# A nanobody interface on a bacterial HPr domain

A helical leucine, approached by all three of the nanobody's complementarity-determining regions (CDRs), is the most distinctive residue of the site examined here. It belongs to the target, a bacterial HPr domain-containing protein, and the binder is a 124-residue nanobody (VHH). All structures and binding effects described below are computed predictions, and none has been measured in a laboratory.

Target sequence: MKPLEKELTVNNPNGVHGRVASHLARIAGTYDATVHIVYEKTAIDCTAILDVLSMGLVYGTRLKIRIGGRERKKAMAEVEKLFFRRDDP

Starting nanobody: QVQLVESGGGLVQAGGSLRLSCAASGRTDSLNEMGWFRQAPGKEREFVAAINLSGGRTYYADSVKGRFTISRDNAKNTVYLQMNSLKPEDTAVYYCAAIDLDVVYDYPDVWAYWGQGTQVTVSS

This is the structural model for those sequences.
């Protein structure tokens, strides 16, 4: 099963901070899907909040989201909504 | 809302092994990373190990790498710490801790819940 990949931009002025990171982890845990952030040749499992927070993903950062698994399309839609937001979820 | 209960501590000779368990109860649906810290008398609490929700990412303090292994069973809401090749320096109270996805925080410490601890004593 081939994963979906999409390039997204961090629109939250505070970056991917704790609230955003926890919503990413929730999406990864809700769907039958495996969600990774790919940035600067590093792929991070979004259920690893400690790693996500340590990446320093600031406002305006371009990154790739890679989602595999049976519900990858549903998970990608939720991730896109999250990254489109300019406020905390 | 979430309680963490450690078990499996005890007295063991240097070179021996122990397995700690931490069972989470209450509103566990939002728990994410779980991990272990320890505190020896007169010292600050220090990080030991952590594991992400999927189990695919683990973290270890340098002092325990190669000797300790963290794992989790999400069906039981339980995290384990297998401690091998124990040294007297591993003597401490071991605390389970958990990160909660529903907690929005601005603080440097992401760990929302803590157990009461289990004593591990390694005799030489």
């Amino acid at each position: 099963m081939k994963p979906l990949e999409k390039e997204l931009t961090v629109n939250n002025p505070n970056g991917v901070h704790g609230r955003v990171a926890s919503h990413l982890a929730r999406i990864a845990g809700t769907y039958d899907a495996t969600v990774h952030i790919v940035y600067e040749k590093t792929a991070i499992d979004c259920t690893a909040i400690l790693d996500v927070l340590s990446m320093g993903l600031v406002y305006g950062t371009r990154l790739k989201i890679r989602i595999g698994g049976r519900e990858r399309k549903k998970a990608m839609a939720e991730v896109e909504k999250l990254f489109f937001r300019r406020d905390d979820p | 809302q979430v309680q963490l209960v450690e078990s499996g501590g005890g007295l063991v000779q240097a070179g021996g092994s122990l397995r700690l368990s931490c069972a989470a109860s209450g509103r566990t649906d939002s728990l994410n990373e779980m991990g272990w810290f320890r505190q020896a008398p007169g010292k600050e609490r220090e990080f030991v190990a952590a594991i992400n929700l999927s189990g695919g990412r683990t973290y270890y303090a340098d002092s325990v790498k190669g000797r300790f292994t963290i794992s989790r069973d999400n069906a039981k809401n339980t995290v384990y710490l297998q401690m091998n090749s124990l040294k007297p320096e591993d003597t401490a109270v071991y605390y389970c801790a958990a990160i909660d996805l529903d907690v929005v925080y601005d603080y440097p410490d992401v760990w929302a819940y803590w157990g009461q601890g289990t004593q591990v004593t390694v005799s030489s």

Residues are numbered sequentially along each chain, without an antibody numbering scheme. The leucine is target L50, which shares a helical segment with I49, D51 and L53. Target T47 and A48 lie in the preceding loop and D45 in a strand, while another helix presents G18, R19, S22, H23, A25 and R26.

A script chooses the substitutions, all of which are in the binder. Each variant is built on and compared with the template, the best design up to that point, which is initially the starting nanobody.

## The surface around target L50 and D51

The I99P/L101I variant is predicted to be a far worse binder than the template. In the template's CDR3, I99 rests against target L50, and L101 lies across target S22, A25, R26 and I49. The variant has no reliably modelled binding pose, so its contacts are unknown. Proline restricts the backbone and isoleucine branches closer to it than leucine does; either could disturb the loop, and their effects cannot be separated here.

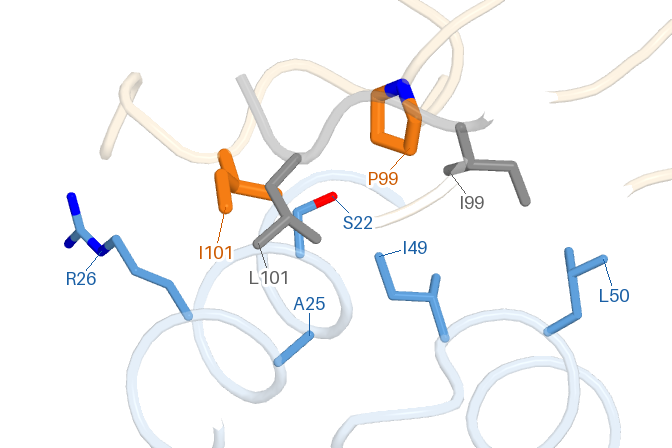
I99P and L101I near target S22, A25, R26, I49 and L50, with old side chains in gray, new ones in orange and target residues in blue. Throughout, dashed lines are the polar contacts of just the one model drawn; some don't hold up in repeat predictions, and the text doesn't count them.

For L53S/R57H, in CDR2, the prediction is weaker binding. Binder R57 forms a salt bridge with target D51, whereas the shorter, mostly neutral histidine only grazes A48 and D51. Binder L53 has marginal contact with target T47, and serine makes no lasting contact. Packing of binder N52 on target A48 and of binder L101 on target I49 also disappears. The missing salt bridge is a plausible cause, although this pair does not isolate it.

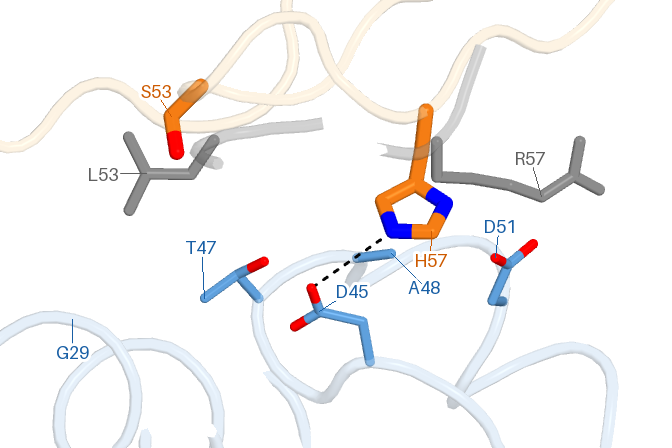
L53S and R57H shown with target D45, T47, A48 and D51.

E33N/L53E/V110M greatly reduces predicted binding. E33, in CDR1, lies against target A48, I49 and L50 and hydrogen bonds to the backbone of the latter two. Binder L53 only brushes target T47, as binder V110 does target L50 and L53. The variant cannot be placed with confidence. It shortens a central side chain, adds an acid near target D45 and enlarges a CDR3 residue, and any of these might contribute.

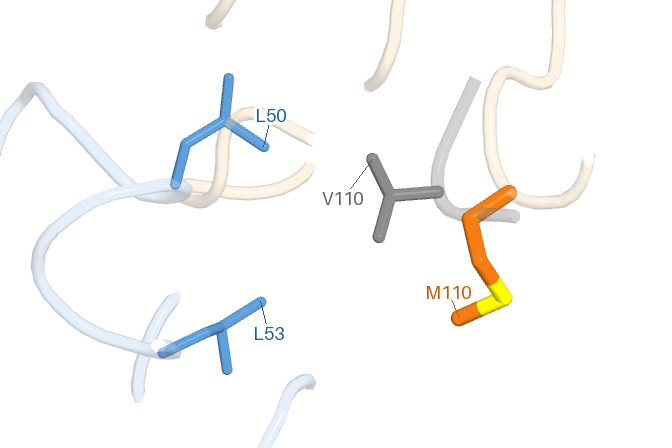
V110M beside target L50 and L53, with the variant laid onto the template's pose.

N52E alone sharply weakens the computed affinity for the target. This CDR2 asparagine hydrogen bonds to target T47 and packs against A48; with glutamate, no dependable pose emerges. Glutamate is longer, cannot donate a side-chain hydrogen bond when ionized, and brings negative charge toward target D45 and D51. The position therefore seems to suit a compact, neutral polar residue.

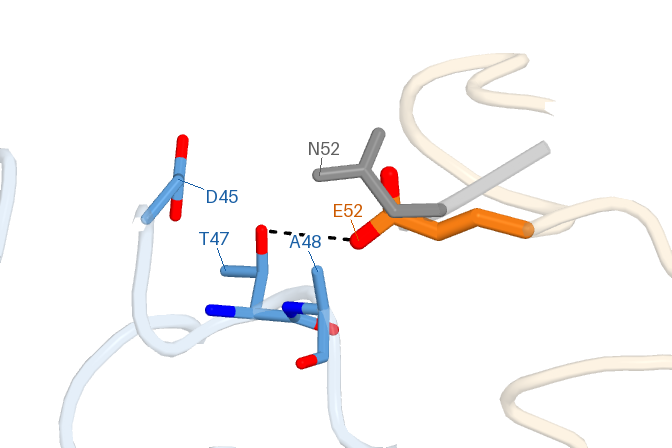
N52E near target D45, T47 and A48.

Benchmarked against the template, R57N ranks lower for predicted binding. Asparagine has neither the reach nor the charge with which arginine pairs with target D51, and the variant's pose is uncertain. Together with the histidine variant, this single substitution suggests that the salt bridge is worth keeping.

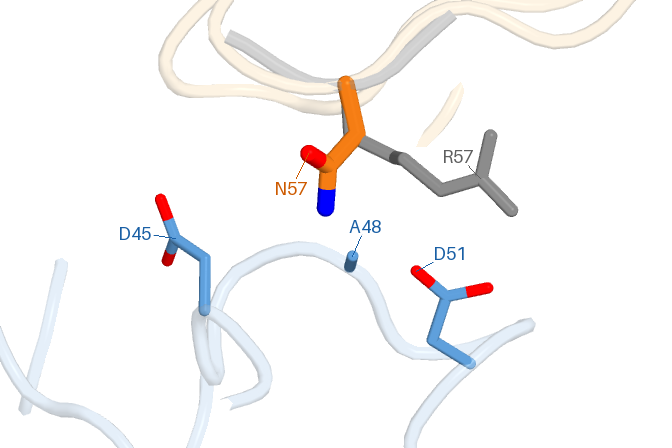
R57N near target D45, A48 and D51, with the variant laid onto the template's pose.

Carrying Y59W/L101I/V104E, the binder forms a predicted interaction that roughly matches the template's. In CDR2, tryptophan preserves Y59's packing on target L50 and D51 and its hydrogen bond to D51, and also reaches A48. I101 gives up leucine's contacts with target S22, A25 and I49, retaining R26 and adding a backbone hydrogen bond to it. E104 forms a salt bridge with target R19, which valine hardly reaches.

Elsewhere, binder Y105 and V110 gain contact with target S22 and L53 respectively, while binder N52 leaves target A48. Gains and losses may cancel, and the template stays unchanged. Since isoleucine at 101 is tolerated in this company, suspicion for the I99P/L101I result shifts toward the proline.

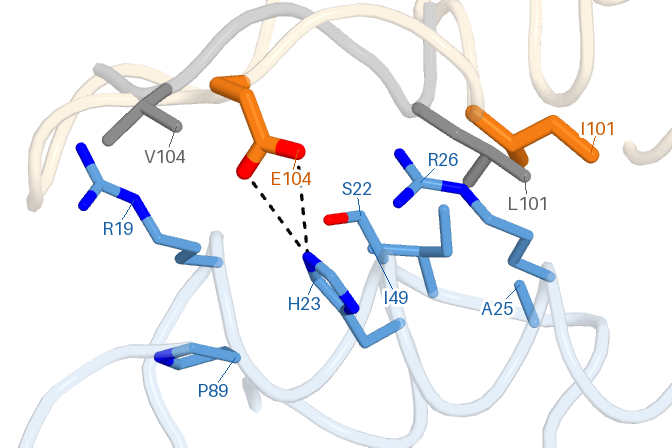
L101I and V104E with target R19, S22, H23, A25, R26 and I49.

The E33T variant looks, by prediction, like a far better binder than the template. Threonine keeps only the packing on target L50, surrendering glutamate's contacts with A48 and I49 and its hydrogen bonds to the target backbone. Binder N52 now hydrogen bonds to the backbone of target T47, and binder I99 packs against target I49 as L101 loses that contact.

A likely reading is that burying a carboxylate beside hydrophobic residues costs more than its hydrogen bonds return, and that a small neutral residue lets its neighbours settle. Removing the charge may not suffice, since asparagine fared badly here, albeit alongside other substitutions. E33T is carried forward into the template.

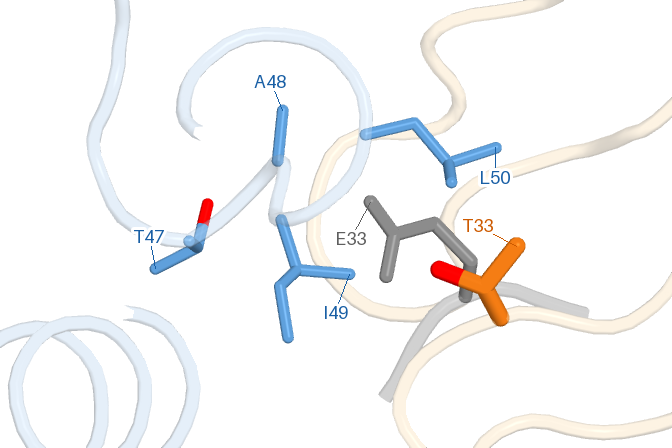
E33T beside target T47, A48, I49 and L50.

## The hydrophobic patch and its borders

For S54G/Y105F/V110L, the prediction is much weaker binding. Binder S54 and Y105 lie at the margins, just reaching target T47 and R19 respectively, while V110 now packs against target L53. No trustworthy pose is found, and these light contacts do not readily explain so large a loss. Both variants that enlarge V110 fare badly, which could reflect limited room, but neither tests it alone.

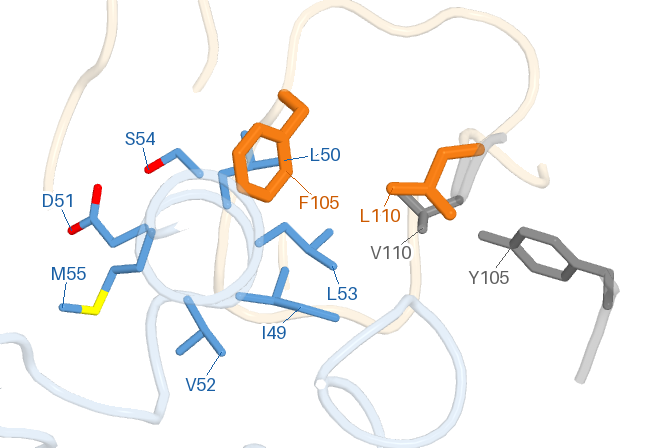
Y105F and V110L with target I49, L50, D51 and L53, the variant laid onto the template's pose.

A50V/L101F/D106N strongly reduces predicted binding and leaves the pose unresolved. In the template, binder A50 skims target L50, binder D106 skims target R19, and L101 covers target S22, A25 and R26. Valine and phenylalanine add bulk at the interface, while asparagine removes a negative charge near an arginine. Crowding is possible, but no single substitution can be blamed.

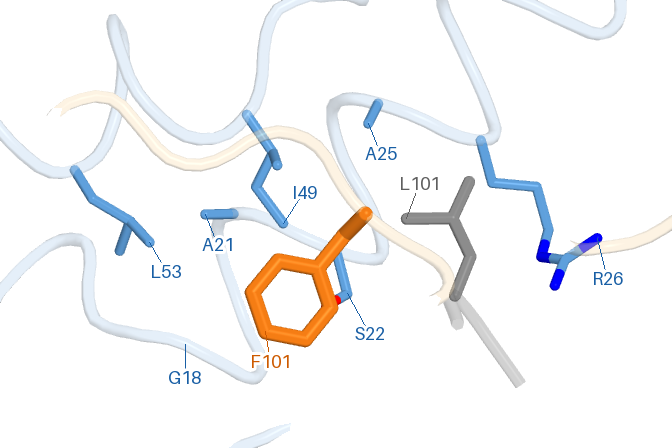
L101F near target S22, A25, R26 and I49, with the variant laid onto the template's pose.

L101N markedly weakens the modelled affinity, and the variant has no credible pose. Asparagine is close to leucine in size but places a polar amide where leucine packs against target S22, A25 and R26. This suggests that the spot calls for a nonpolar side chain, which can meet the alanine methyl group and the hydrocarbon stem of the arginine.

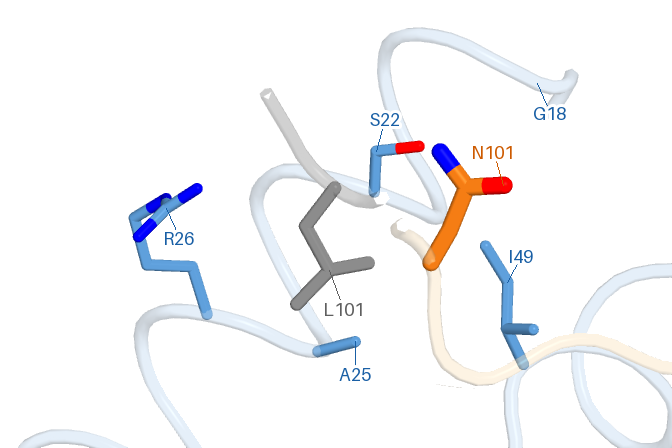
L101N near target S22, A25, R26 and I49, with the variant laid onto the template's pose.

Set against the template, N32W/Y59N/L101K ranks far lower for predicted binding. N32, in CDR1, hydrogen bonds to the backbone of target T47 and packs on I49, a role for which tryptophan may be too large. Y59N removes the ring lying against target L50 and D51, and L101K brings positive charge toward target R26. Without a reliable pose for the variant, these remain competing explanations.

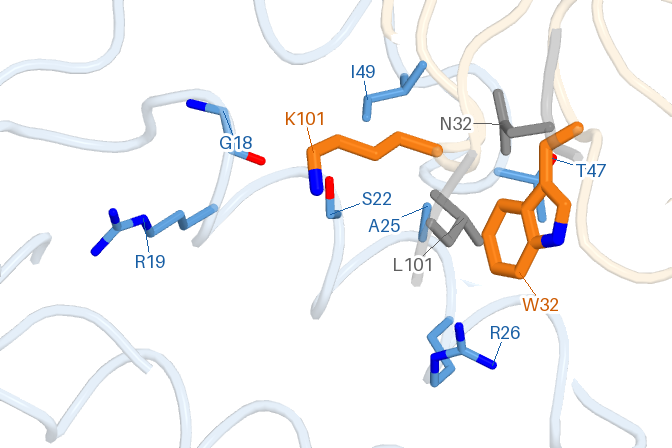
N32W and L101K with target R19, S22, A25, R26, T47 and I49, the variant laid onto the template's pose.

With Y59H, the binder's predicted interaction is far weaker than the template's, and its placement is uncertain. Tyrosine both covers target L50 and hydrogen bonds to D51. Histidine is aromatic too, but smaller and more polar, and probably cannot do both jobs. The earlier tryptophan kept both contacts, consistent with a need for a large ring bearing a hydrogen-bond donor.

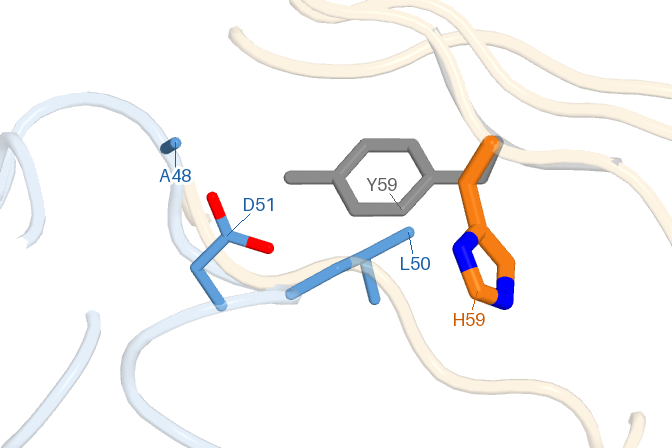
Y59H near target A48, L50 and D51, with the variant laid onto the template's pose.

## The D45 edge and the helix bearing R19 and R26

The G55I/Y107G variant is expected to be a better binder than the template. Binder G55 makes no persistent contact, but isoleucine extends CDR2 onto target D45 and T47, and binder N52 shifts its packing from target A48 to T47. Position 107 has no stable target contact as either tyrosine or glycine. The added packing is the more visible explanation, though an effect of glycine on CDR3 shape cannot be excluded. Both substitutions join the template.

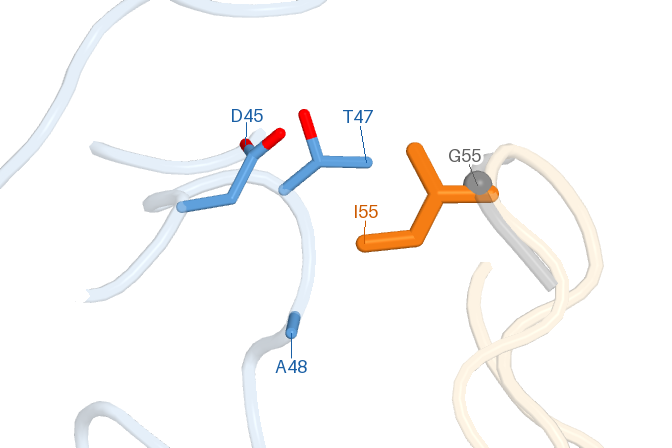
G55I beside target D45, T47 and A48.

For V104L/D106S, the prediction is essentially no difference in binding. In the current template, V104 packs on target R19 and D106 forms a salt bridge with it. Leucine instead meets target G18, S22 and I49, serine rests against H17, and binder V110 loses target L53. The loop appears to exchange one set of contacts for another of similar value, and the pair is not retained.

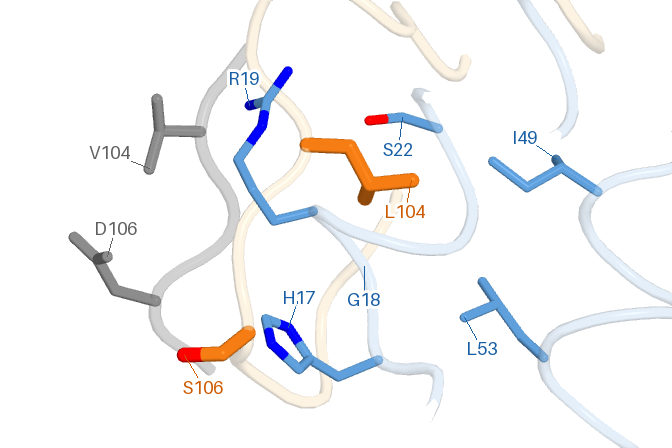
V104L and D106S with target H17, G18, R19, S22, I49 and L53, the old binder laid onto the new pose.

Y105M/D106S/P108G enhances predicted binding. Y105 makes a backbone hydrogen bond with target R19, whereas methionine makes one with S22 and packs along S22, H23 and R26. S106 replaces the salt bridge to target R19 with a backbone hydrogen bond. Position 108 makes no lasting contact before or after. Binder V104 moves from target R19 to G18 and S22, and L101 loses a backbone hydrogen bond to target R26.

A flexible, nonpolar methionine suits the shallow surface of a helix, and replacing proline with glycine may free the loop to lie along it. Credit cannot be assigned individually, although D106S brought no net gain when paired with V104L. All three substitutions are carried forward.

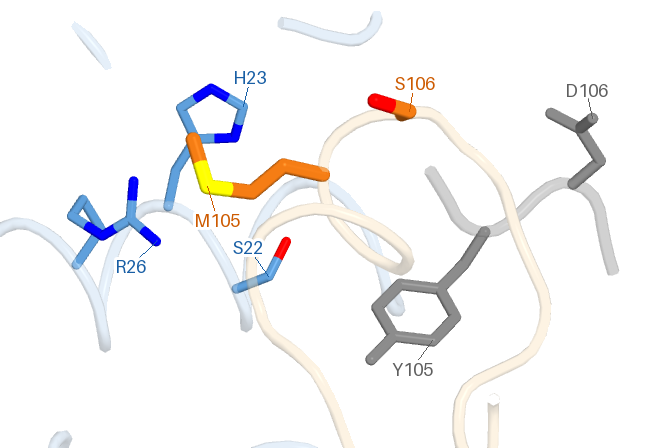
Y105M and D106S with target S22, H23 and R26, the old binder laid onto the new pose.

L101G severely weakens the predicted affinity. Leucine's packing on target S22, A25 and R26 gives way to glancing contact with S22, R26 and I49. Binder V104 moves from target S22 back to R19, and V110 gains target G18, while binder I55 and I99 lose target T47 and I49 respectively. Removing this side chain apparently leaves a gap and unsettles the interface as far away as CDR2.

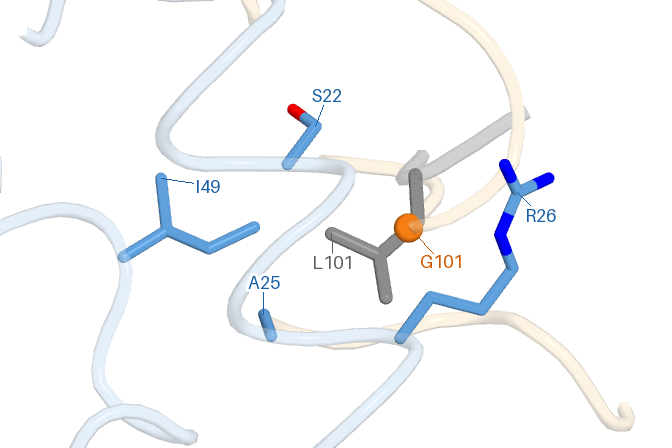
L101G near target S22, A25, R26 and I49.

Compared with the template, S54R/L101F ranks far lower for predicted binding. Arginine packs on target T47, which binder S54 scarcely reaches, but phenylalanine keeps only target R26, losing S22 and A25. The rigid ring may fit poorly where leucine sits. Both variants containing L101F fare badly, which supports this reading, although neither isolates it.

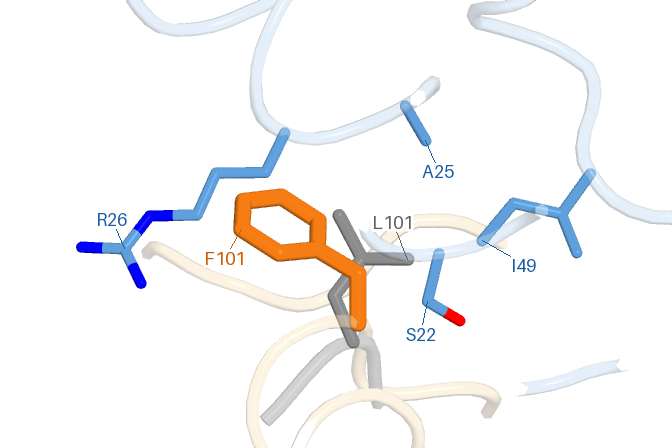
L101F near target S22, A25, R26 and I49.

## The assembled interface

The best design overall carries E33T/G55I/Y105M/D106S/Y107G/P108G. It is predicted to bind far better than the starting nanobody, and its interface is modelled with confidence.

Final nanobody: QVQLVESGGGLVQAGGSLRLSCAASGRTDSLNTMGWFRQAPGKEREFVAAINLSIGRTYYADSVKGRFTISRDNAKNTVYLQMNSLKPEDTAVYYCAAIDLDVVMSGGDVWAYWGQGTQVTVSS

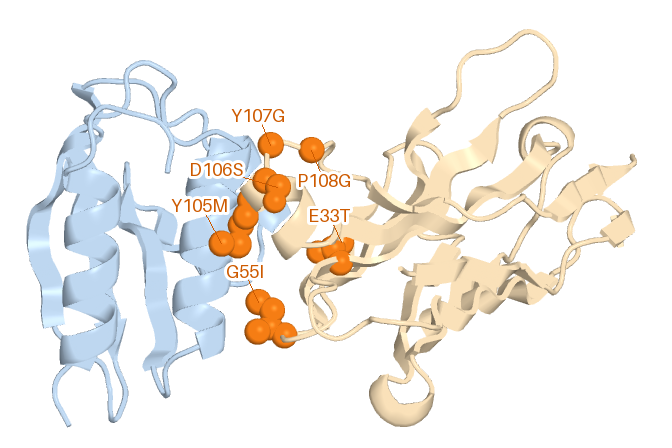
The whole final complex, with the target in pale blue, the binder in pale orange and side chains that differ from the start as orange spheres.

The predictions favor nonpolar cover for target I49, L50 and L53, supplied by binder I99, V110, W111 and the ring of Y59, with a small threonine nearby at binder position 33. Around this centre they favor specific polar partners: binder N32 and N52 for the backbone of target T47, R57 and Y59 for target D51, and D102 for target R26.

Against target S22, A25 and R26, the models prefer a medium-sized aliphatic residue at binder position 101, with leucine best supported. Packing at the edges, by binder I55 on target D45 and T47 and by binder M105 on target S22, H23 and R26, accompanies further predicted gains, though each arrives with glycine substitutions in CDR3. A salt bridge to target R19 appears optional.

The changes to avoid, by these predictions, are glutamate at binder positions 33 and 52, loss of the arginine at 57, a smaller residue at 59, and glycine or a polar residue at 101. Proline at 99, an aromatic ring at 101 and extra bulk at 110 are also suspect, but are seen only in combination with other substitutions.